Redesigning a minibinder for an IS110-family transposase

The target is a bacterial transposase IS116/IS110/IS902 C-terminal domain-containing protein.

Target sequence: MLYKNQSQVLQKCLTTTNLLSDASKGRYGKDTAITFREAARASIGSNMPAKSLELKHTIKLILELGSEIDEIENEIKIIMDEINSPILSIPGINYRMGAMIIAEIGDFSRFDSPDKILAYAGFSPSTYQSGQLDGAYAHMKKRGSRYLRYALYNAAKYVCHWDSTFAGYLARKRAEGKHYNVALSHAVKKLLRVIYHLEKSNQQYIKSA

Starting binder: DKRLIRILESLLRRAERLYRRAKRRKKEVEEDDDDDGDIADMLEVFMKRLKRQMRILRKLLKRAKS

Backbone model:
Amino acid sequence: MLYKNQSQVLQKCLTTTNLLSDASKGRYGKDTAITFREAARASIGSNMPAKSLELKHTIKLILELGSEIDEIENEIKIIMDEINSPILSIPGINYRMGAMIIAEIGDFSRFDSPDKILAYAGFSPSTYQSGQLDGAYAHMKKRGSRYLRYALYNAAKYVCHWDSTFAGYLARKRAEGKHYNVALSHAVKKLLRVIYHLEKSNQQYIKSA
Amino acid sequence: DKRLIRILESLLRRAERLYRRAKRRKKEVEEDDDDDGDIADMLEVFMKRLKRQMRILRKLLKRAKS
């Protein structure tokens, strides 16, 4: 019971510190973090010095981890800005999504066609309905490409929002009576084909005005 | 490109070190206390973020060396 309250205070501290730091360039975050640390110390009501010290060390580690992860994230952003891949010219793709897509696909020359990248990412509906290899093959594909699939679905949501060509494509699939997730999967396949073309040709994406 | 490779290698080593620290602490927290479920969950979130960063850095490093 006592440690449940301490965990709740810790979670509030980390969540509020991150939110306030983002909003105020860290000034509110520092003052608020000091206040939450004082509240966490006070909410350890029992006099258990060894347990209190262990909790303090764990809280310190969590705060350090959050800061270090954010620093690495910022360095990756700088690297992605220098690479300036054509993928980043597609409206709605931020550096994080672009970095994941580029990293997961790697060398585009290893794929002879967009269909090969689609299969690598696990977009093979006819293969999915095959009974013989569905379990083992589908499981292996999901494990090997789940990061790419996640990045592509997330990217497609934003590209369909920010790019008029993709928005129109999604709207047409929806008008055909397809469920949103099915329509989105079609947009993902279209997006991956565009990405393949841009990377192979080293061309920027041409937006529809 | 030599500079990019060195930066990527340095970031990868940082991420790997942080991942091992988070994993070790999560294991210790899970073994010691039933109230540490929220702490273990938080460490798992950080481990997932680090795993994603390590995967990106390894792939970018491979690309930079090719």

All structures and binding outcomes here are computed predictions, and none has been measured.

Does the binder mutation D38E sacrifice predicted binding strength? No, strength is about preserved, and the starting design remains the running best. Position 38, in the binder's second helix, makes no steady target contact as either aspartate or glutamate, so a longer side chain of the same charge probably matters little.

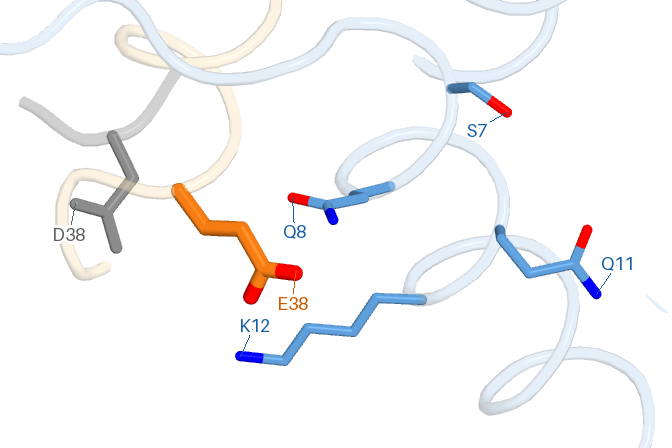
D38E near target S7, Q8, Q11 and K12, with the old side chain gray, the new one orange and target residues blue. These views use one predicted model apiece and draw its polar contacts as dashes; only those that persist from model to model count as bonds in the text.

Is the L18I, I56Y, L57Y mutant a stronger binder? No, it is predicted to be far weaker, with no reliable placement on the target. Binder L18, in the first helix, had rested on target L65 and E68. In the second helix, I56 had met target A99, M100 and A103, and L57 target I76. The tyrosines may be too bulky for this hydrophobic patch, though no mutation is tested alone.

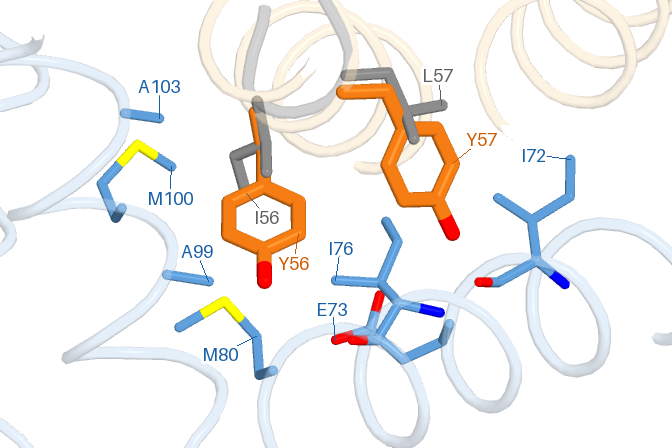
I56Y and L57Y laid onto the earlier pose, near target I76, A99, M100 and A103.

Are R25V and D33N together a predicted gain, loss or wash? A wash, so neither is kept. Valine at binder position 25, in the first helix, leans on target L61 as arginine did, suggesting that this contact needs no charge. Loop position 33 has no lasting contact before or after.

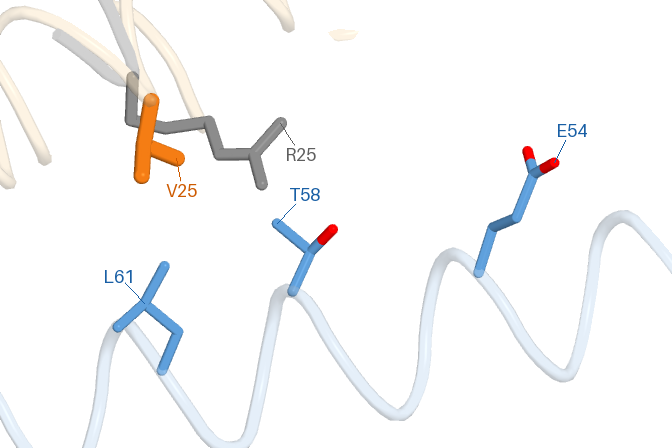
R25V beside target E54, T58 and L61.

Does the L50F mutant bind more tightly than the running best? No, predicted binding is essentially unchanged, and leucine stays. The ring, on the binder's second helix, keeps leucine's contact with target I69 and also reaches target L65. However, binder R49 loses its salt bridge to target D70, which may offset the extra packing.

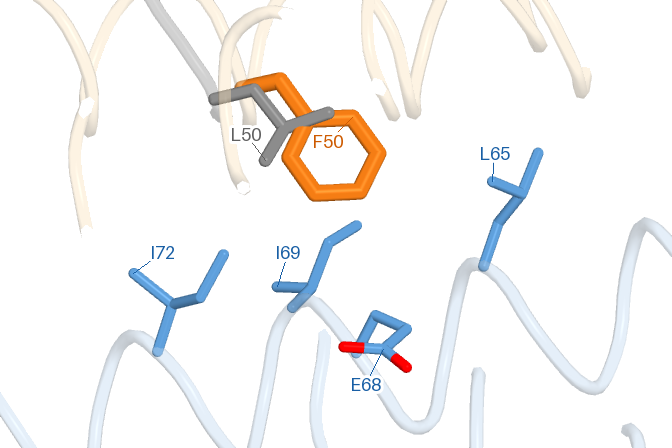
L50F beside target L65, E68, I69 and I72.

What happens to binding if A22R, D35W and L57N are introduced? Predicted binding falls sharply, and the mutant finds no convincing pose. Binder A22, in the first helix, had touched target L65, L57 had covered target I76, and loop residue D35 had no stable partner. Placing charged or polar groups against those hydrophobic residues is a plausible cause, but the tryptophan cannot be excluded.

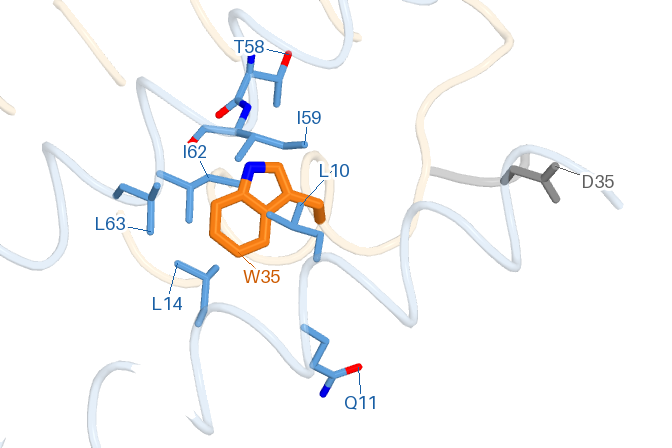
D35W laid onto the earlier pose, near target L10, L14, I59 and I62.

What would you anticipate from L11F, M42F and L50I? The prediction is a steep decline, without a dependable pose. Binder L11, in the first helix, had lain against target E75, while M42 and L50, in the second, met target I62 and I69 respectively. All the replacements are hydrophobic, so shape is the likelier problem: rigid rings and a branch near the backbone may fit poorly.

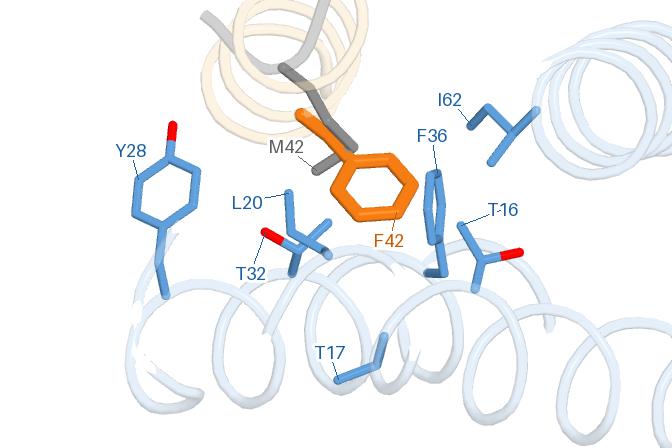
M42F near target T16, L20, F36 and I62.

Do L18D and Q53Y cost predicted binding strength? Yes, a great deal, and the binder can no longer be placed with confidence. Aspartate brings a negative charge to where binder L18 touched the acidic target E68. Binder Q53, in the second helix, had hydrogen-bonded to target E73 and the backbone of I69 while packing against I72 and I76, a role a large ring probably cannot copy. Either mutation could be responsible.

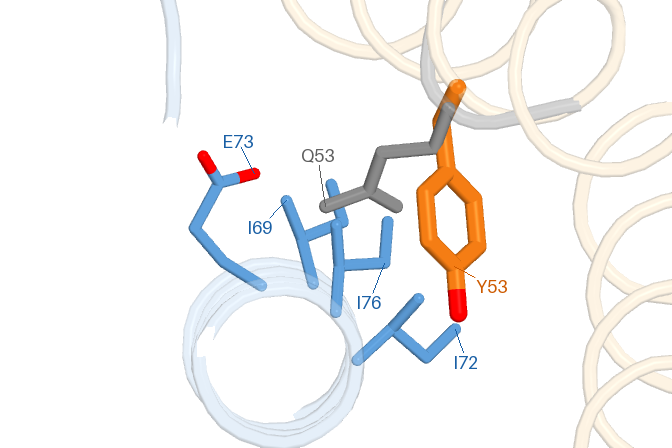
Q53Y laid onto the earlier pose, among target I69, I72, E73 and I76.

Is the A15L, R55H mutant a stronger binder? No, it is predicted to be much weaker. Leucine at binder position 15, in the first helix, presses on target I72, which alanine only grazed. Histidine at 55, in the second helix, still touches target Y147 but replaces the salt bridge to target E104 with a hydrogen bond. The pose shifts, and binder Q53 loses its hold on target I69, I72 and I76, perhaps because the leucine wedges the surfaces apart.

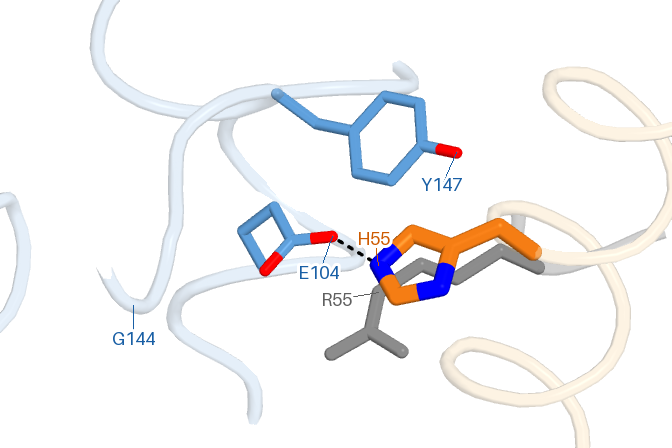
R55H beside target E104, G144 and Y147.

Is L8V a gain, a loss or a wash? It is a predicted wash and is not kept. The shorter valine, in the binder's first helix, only brushes target I79, where leucine had packed. Binder R3 gains a salt bridge to target E82, so either that compensates or the original contact contributes little.

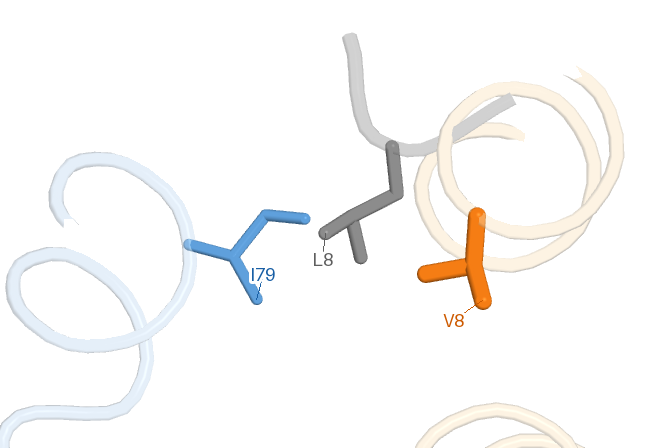
L8V beside target I79.

Does the I7F, A15F mutant bind more tightly than the running best? No, its predicted binding is far weaker, and no trustworthy pose emerges. In the binder's first helix, I7 had just reached target I79, and A15 target I72. Light contact need not mean spare room: both mutants that enlarge A15 fare badly, though each carries another mutation.

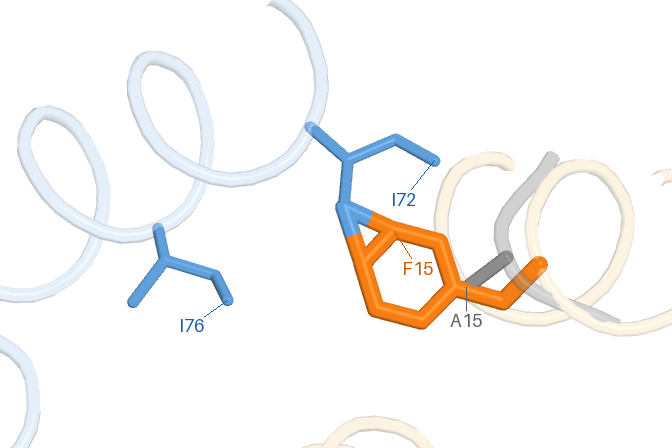
A15F near target I72 and I76.

What happens to binding with R49E? Predicted binding increases, and this mutant becomes the running best. Position 49, in the binder's second helix, still lies against target I69, but exchanges a salt bridge with target D70 for one with target R96, despite now sitting near the like-charged target E73. The pose shifts, bringing binder M42 and F46 onto target C13 and binder V45 onto target L10. The charge reversal may help through both its new partner and this reseating.

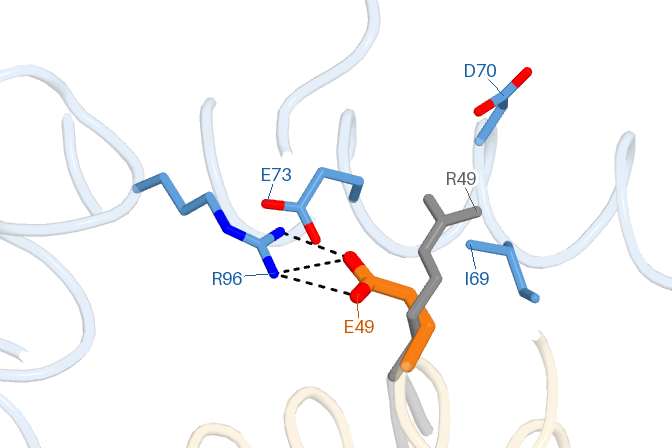
R49E among target I69, D70, E73 and R96.

What outcome would you expect from D34T and R55N? A predicted decline, so both are dropped. Binder loop residue 34 still touches target K51 but gives up their salt bridge. Asparagine at 55 loses arginine's salt bridge to target E104 and its packing on target Y147, and the recently gained contacts with target L10 and C13 also disappear. Removing charge pairs plausibly explains the decline, though their shares are unknown.

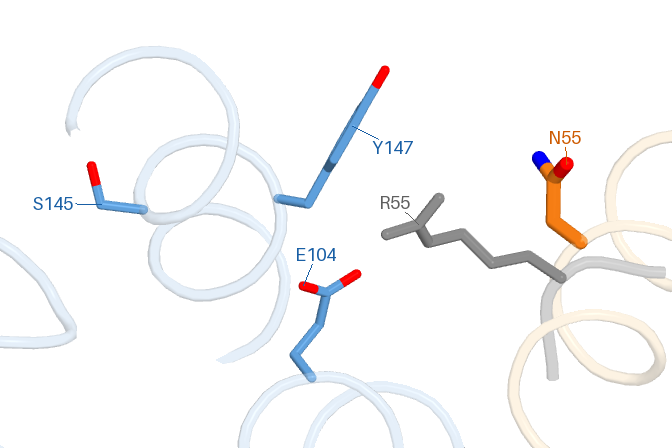
R55N near target E104, S145 and Y147.

Does Q53D sacrifice predicted binding strength? Yes, and glutamine stays. Aspartate loses the hydrogen bonds to target E73 and the backbone of target I69, along with the contact on target I72. Unlike glutamine's amide, its carboxylate cannot donate hydrogen bonds, and it sits close to the negative E73. This lone mutation suggests that the site favors a neutral donor.

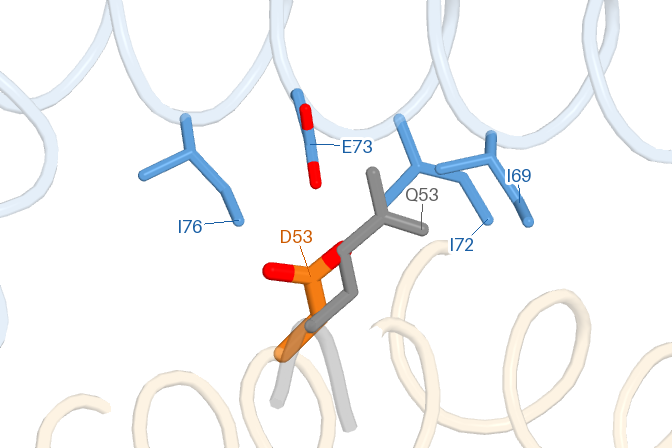
Q53D among target I69, I72, E73 and I76.

Is the D32G, I39H, I56P mutant a stronger binder? No, it is predicted to be far weaker, with no credible docking. Binder loop residue D32 had paired with target K51, although near the like-charged E54. In the second helix, I39 had rested on target T58, and I56 on target I76 and M100. Proline is a natural suspect because it disrupts helices, but its effect is not isolated.

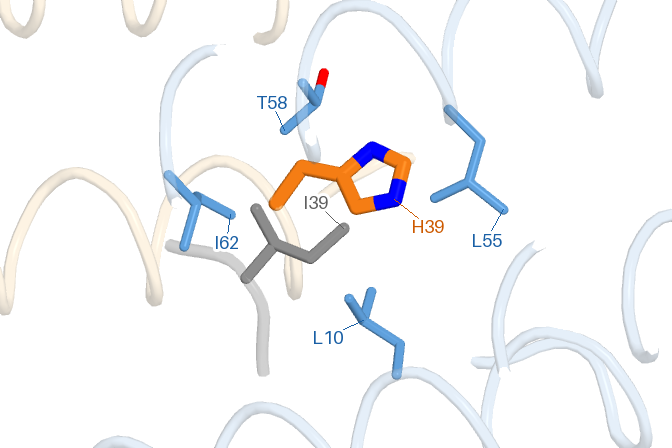
I39H near target L10, L55, T58 and I62.

Do V45A and R52V amount to a gain, a loss or a wash? A predicted wash, and neither is carried forward. In the binder's second helix, alanine gives up V45's packing on target V9 and L10. Valine at 52 scarcely reaches target R96 and M100, where arginine had packed. It loses a salt bridge to target E73 but also removes a positive charge beside R96, and these effects may cancel.

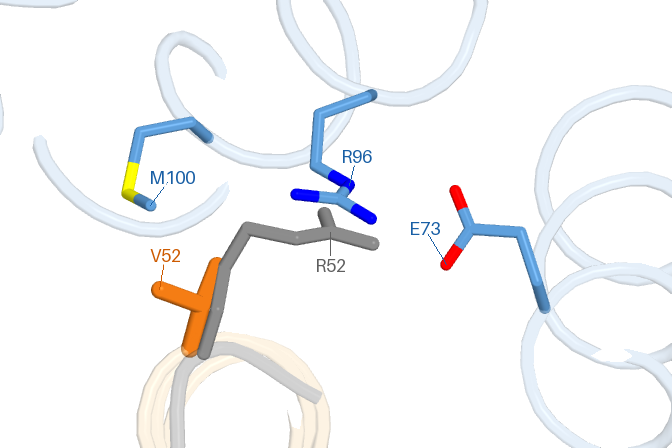
R52V near target E73, R96 and M100.

Does the M42I, V45M mutant bind more tightly than the running best? No, predicted binding hardly moves, so the running best stands. Binder position 42 trades target C13 for L14 and I62, while position 45 trades target V9 and L10 for T17. This edge of the interface seems to accept several packing arrangements.

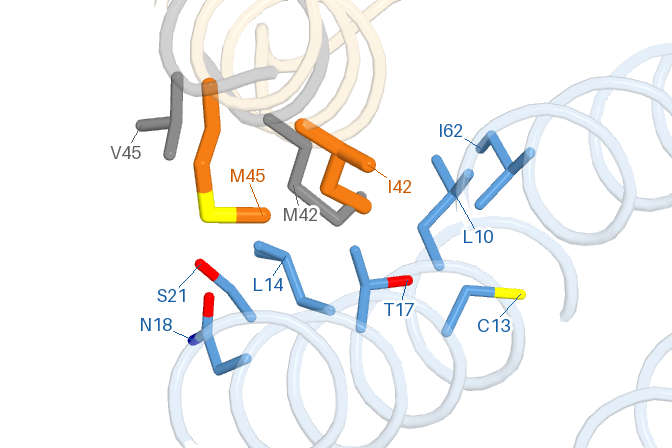
M42I and V45M near target L10, C13, L14, T17 and I62.

What happens to binding if L18N and R52F go in? Predicted binding increases, and both join R49E in the running best. Asparagine at binder position 18 lets go of target E64, stays against target L65 and E68, and adds a hydrogen bond to E68. Phenylalanine at 52 gives up the salt bridge to target E73 but spreads across target R96, M97, M100 and Y150. It probably suits these methionine and aromatic surfaces while avoiding repulsion from R96, although the asparagine may share the credit.

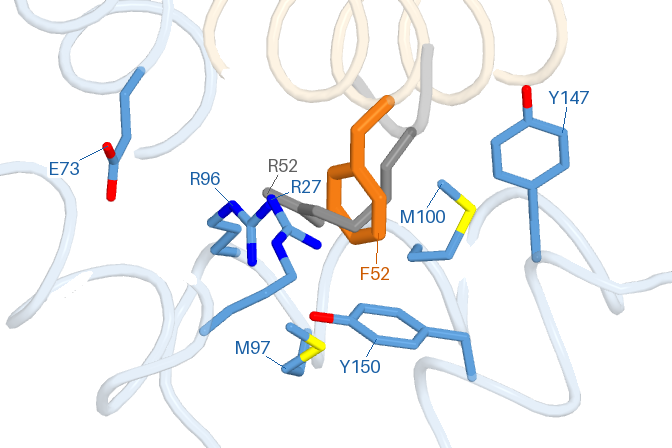
R52F among target R96, M97, M100, Y147 and Y150.

What would you anticipate from V45G, F46I and K59G? A predicted improvement, and all are kept. Each shrinks a side chain in the binder's second helix. Position 45 has no steady contact before or after. Isoleucine at 46 retains target I62 and L65 but leaves T16, L20 and I69, and glycine at 59 only skims target A103, where lysine had packed on A103 and E104. These losses do not explain the gain, but closer seating elsewhere might: binder R14 now rests on target I72, F52 on Y147, and R55 on E104.

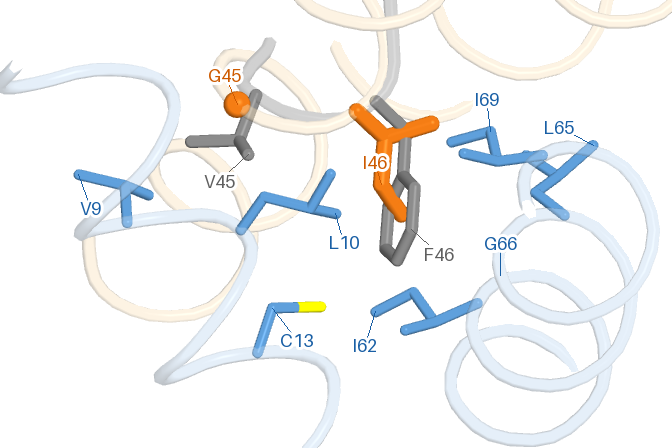
F46I and V45G near target L10, C13, I62, L65 and I69.

This mutant is the overall best and is predicted to bind far better than the starting design, with a confidently modelled interface. It carries L18N, V45G, F46I, R49E, R52F and K59G.

Final binder: DKRLIRILESLLRRAERNYRRAKRRKKEVEEDDDDDGDIADMLEGIMKELKFQMRILRGLLKRAKS

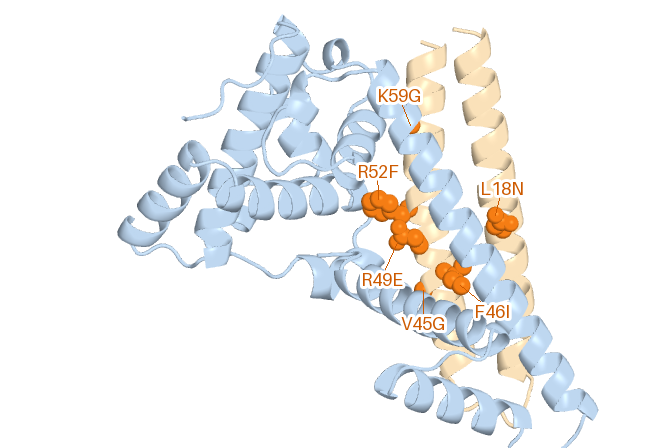
The final complex, with the target pale blue, the binder pale orange and side chains that differ from the start shown as orange spheres.

The predictions favor a binder that covers target I62, L65, I69, I76 and M100 with medium-sized hydrophobic side chains, as binder I46, L50, I56 and L57 do. Single mutations support an acid at binder position 49, facing target R96, and glutamine over aspartate at 53, where it hydrogen-bonds to the target backbone. Combined mutations point less firmly to an aromatic ring at 52 against target M97, M100, Y147 and Y150, arginine at 55 for target E104, asparagine at 18 for target E68, and loop aspartates for target K51. Binder R14 and R21 complement the acidic target E64, E68 and E71, while positions 8, 38 and 45 appear tolerant.

The predictions disfavor aspartate at binder position 53 and, with less certainty, added bulk at 15, tyrosine at 53, 56 or 57, proline at 56, asparagine at 57 and a shorter side chain at 55. Matching shape and charge appears to matter more than simply adding contacts.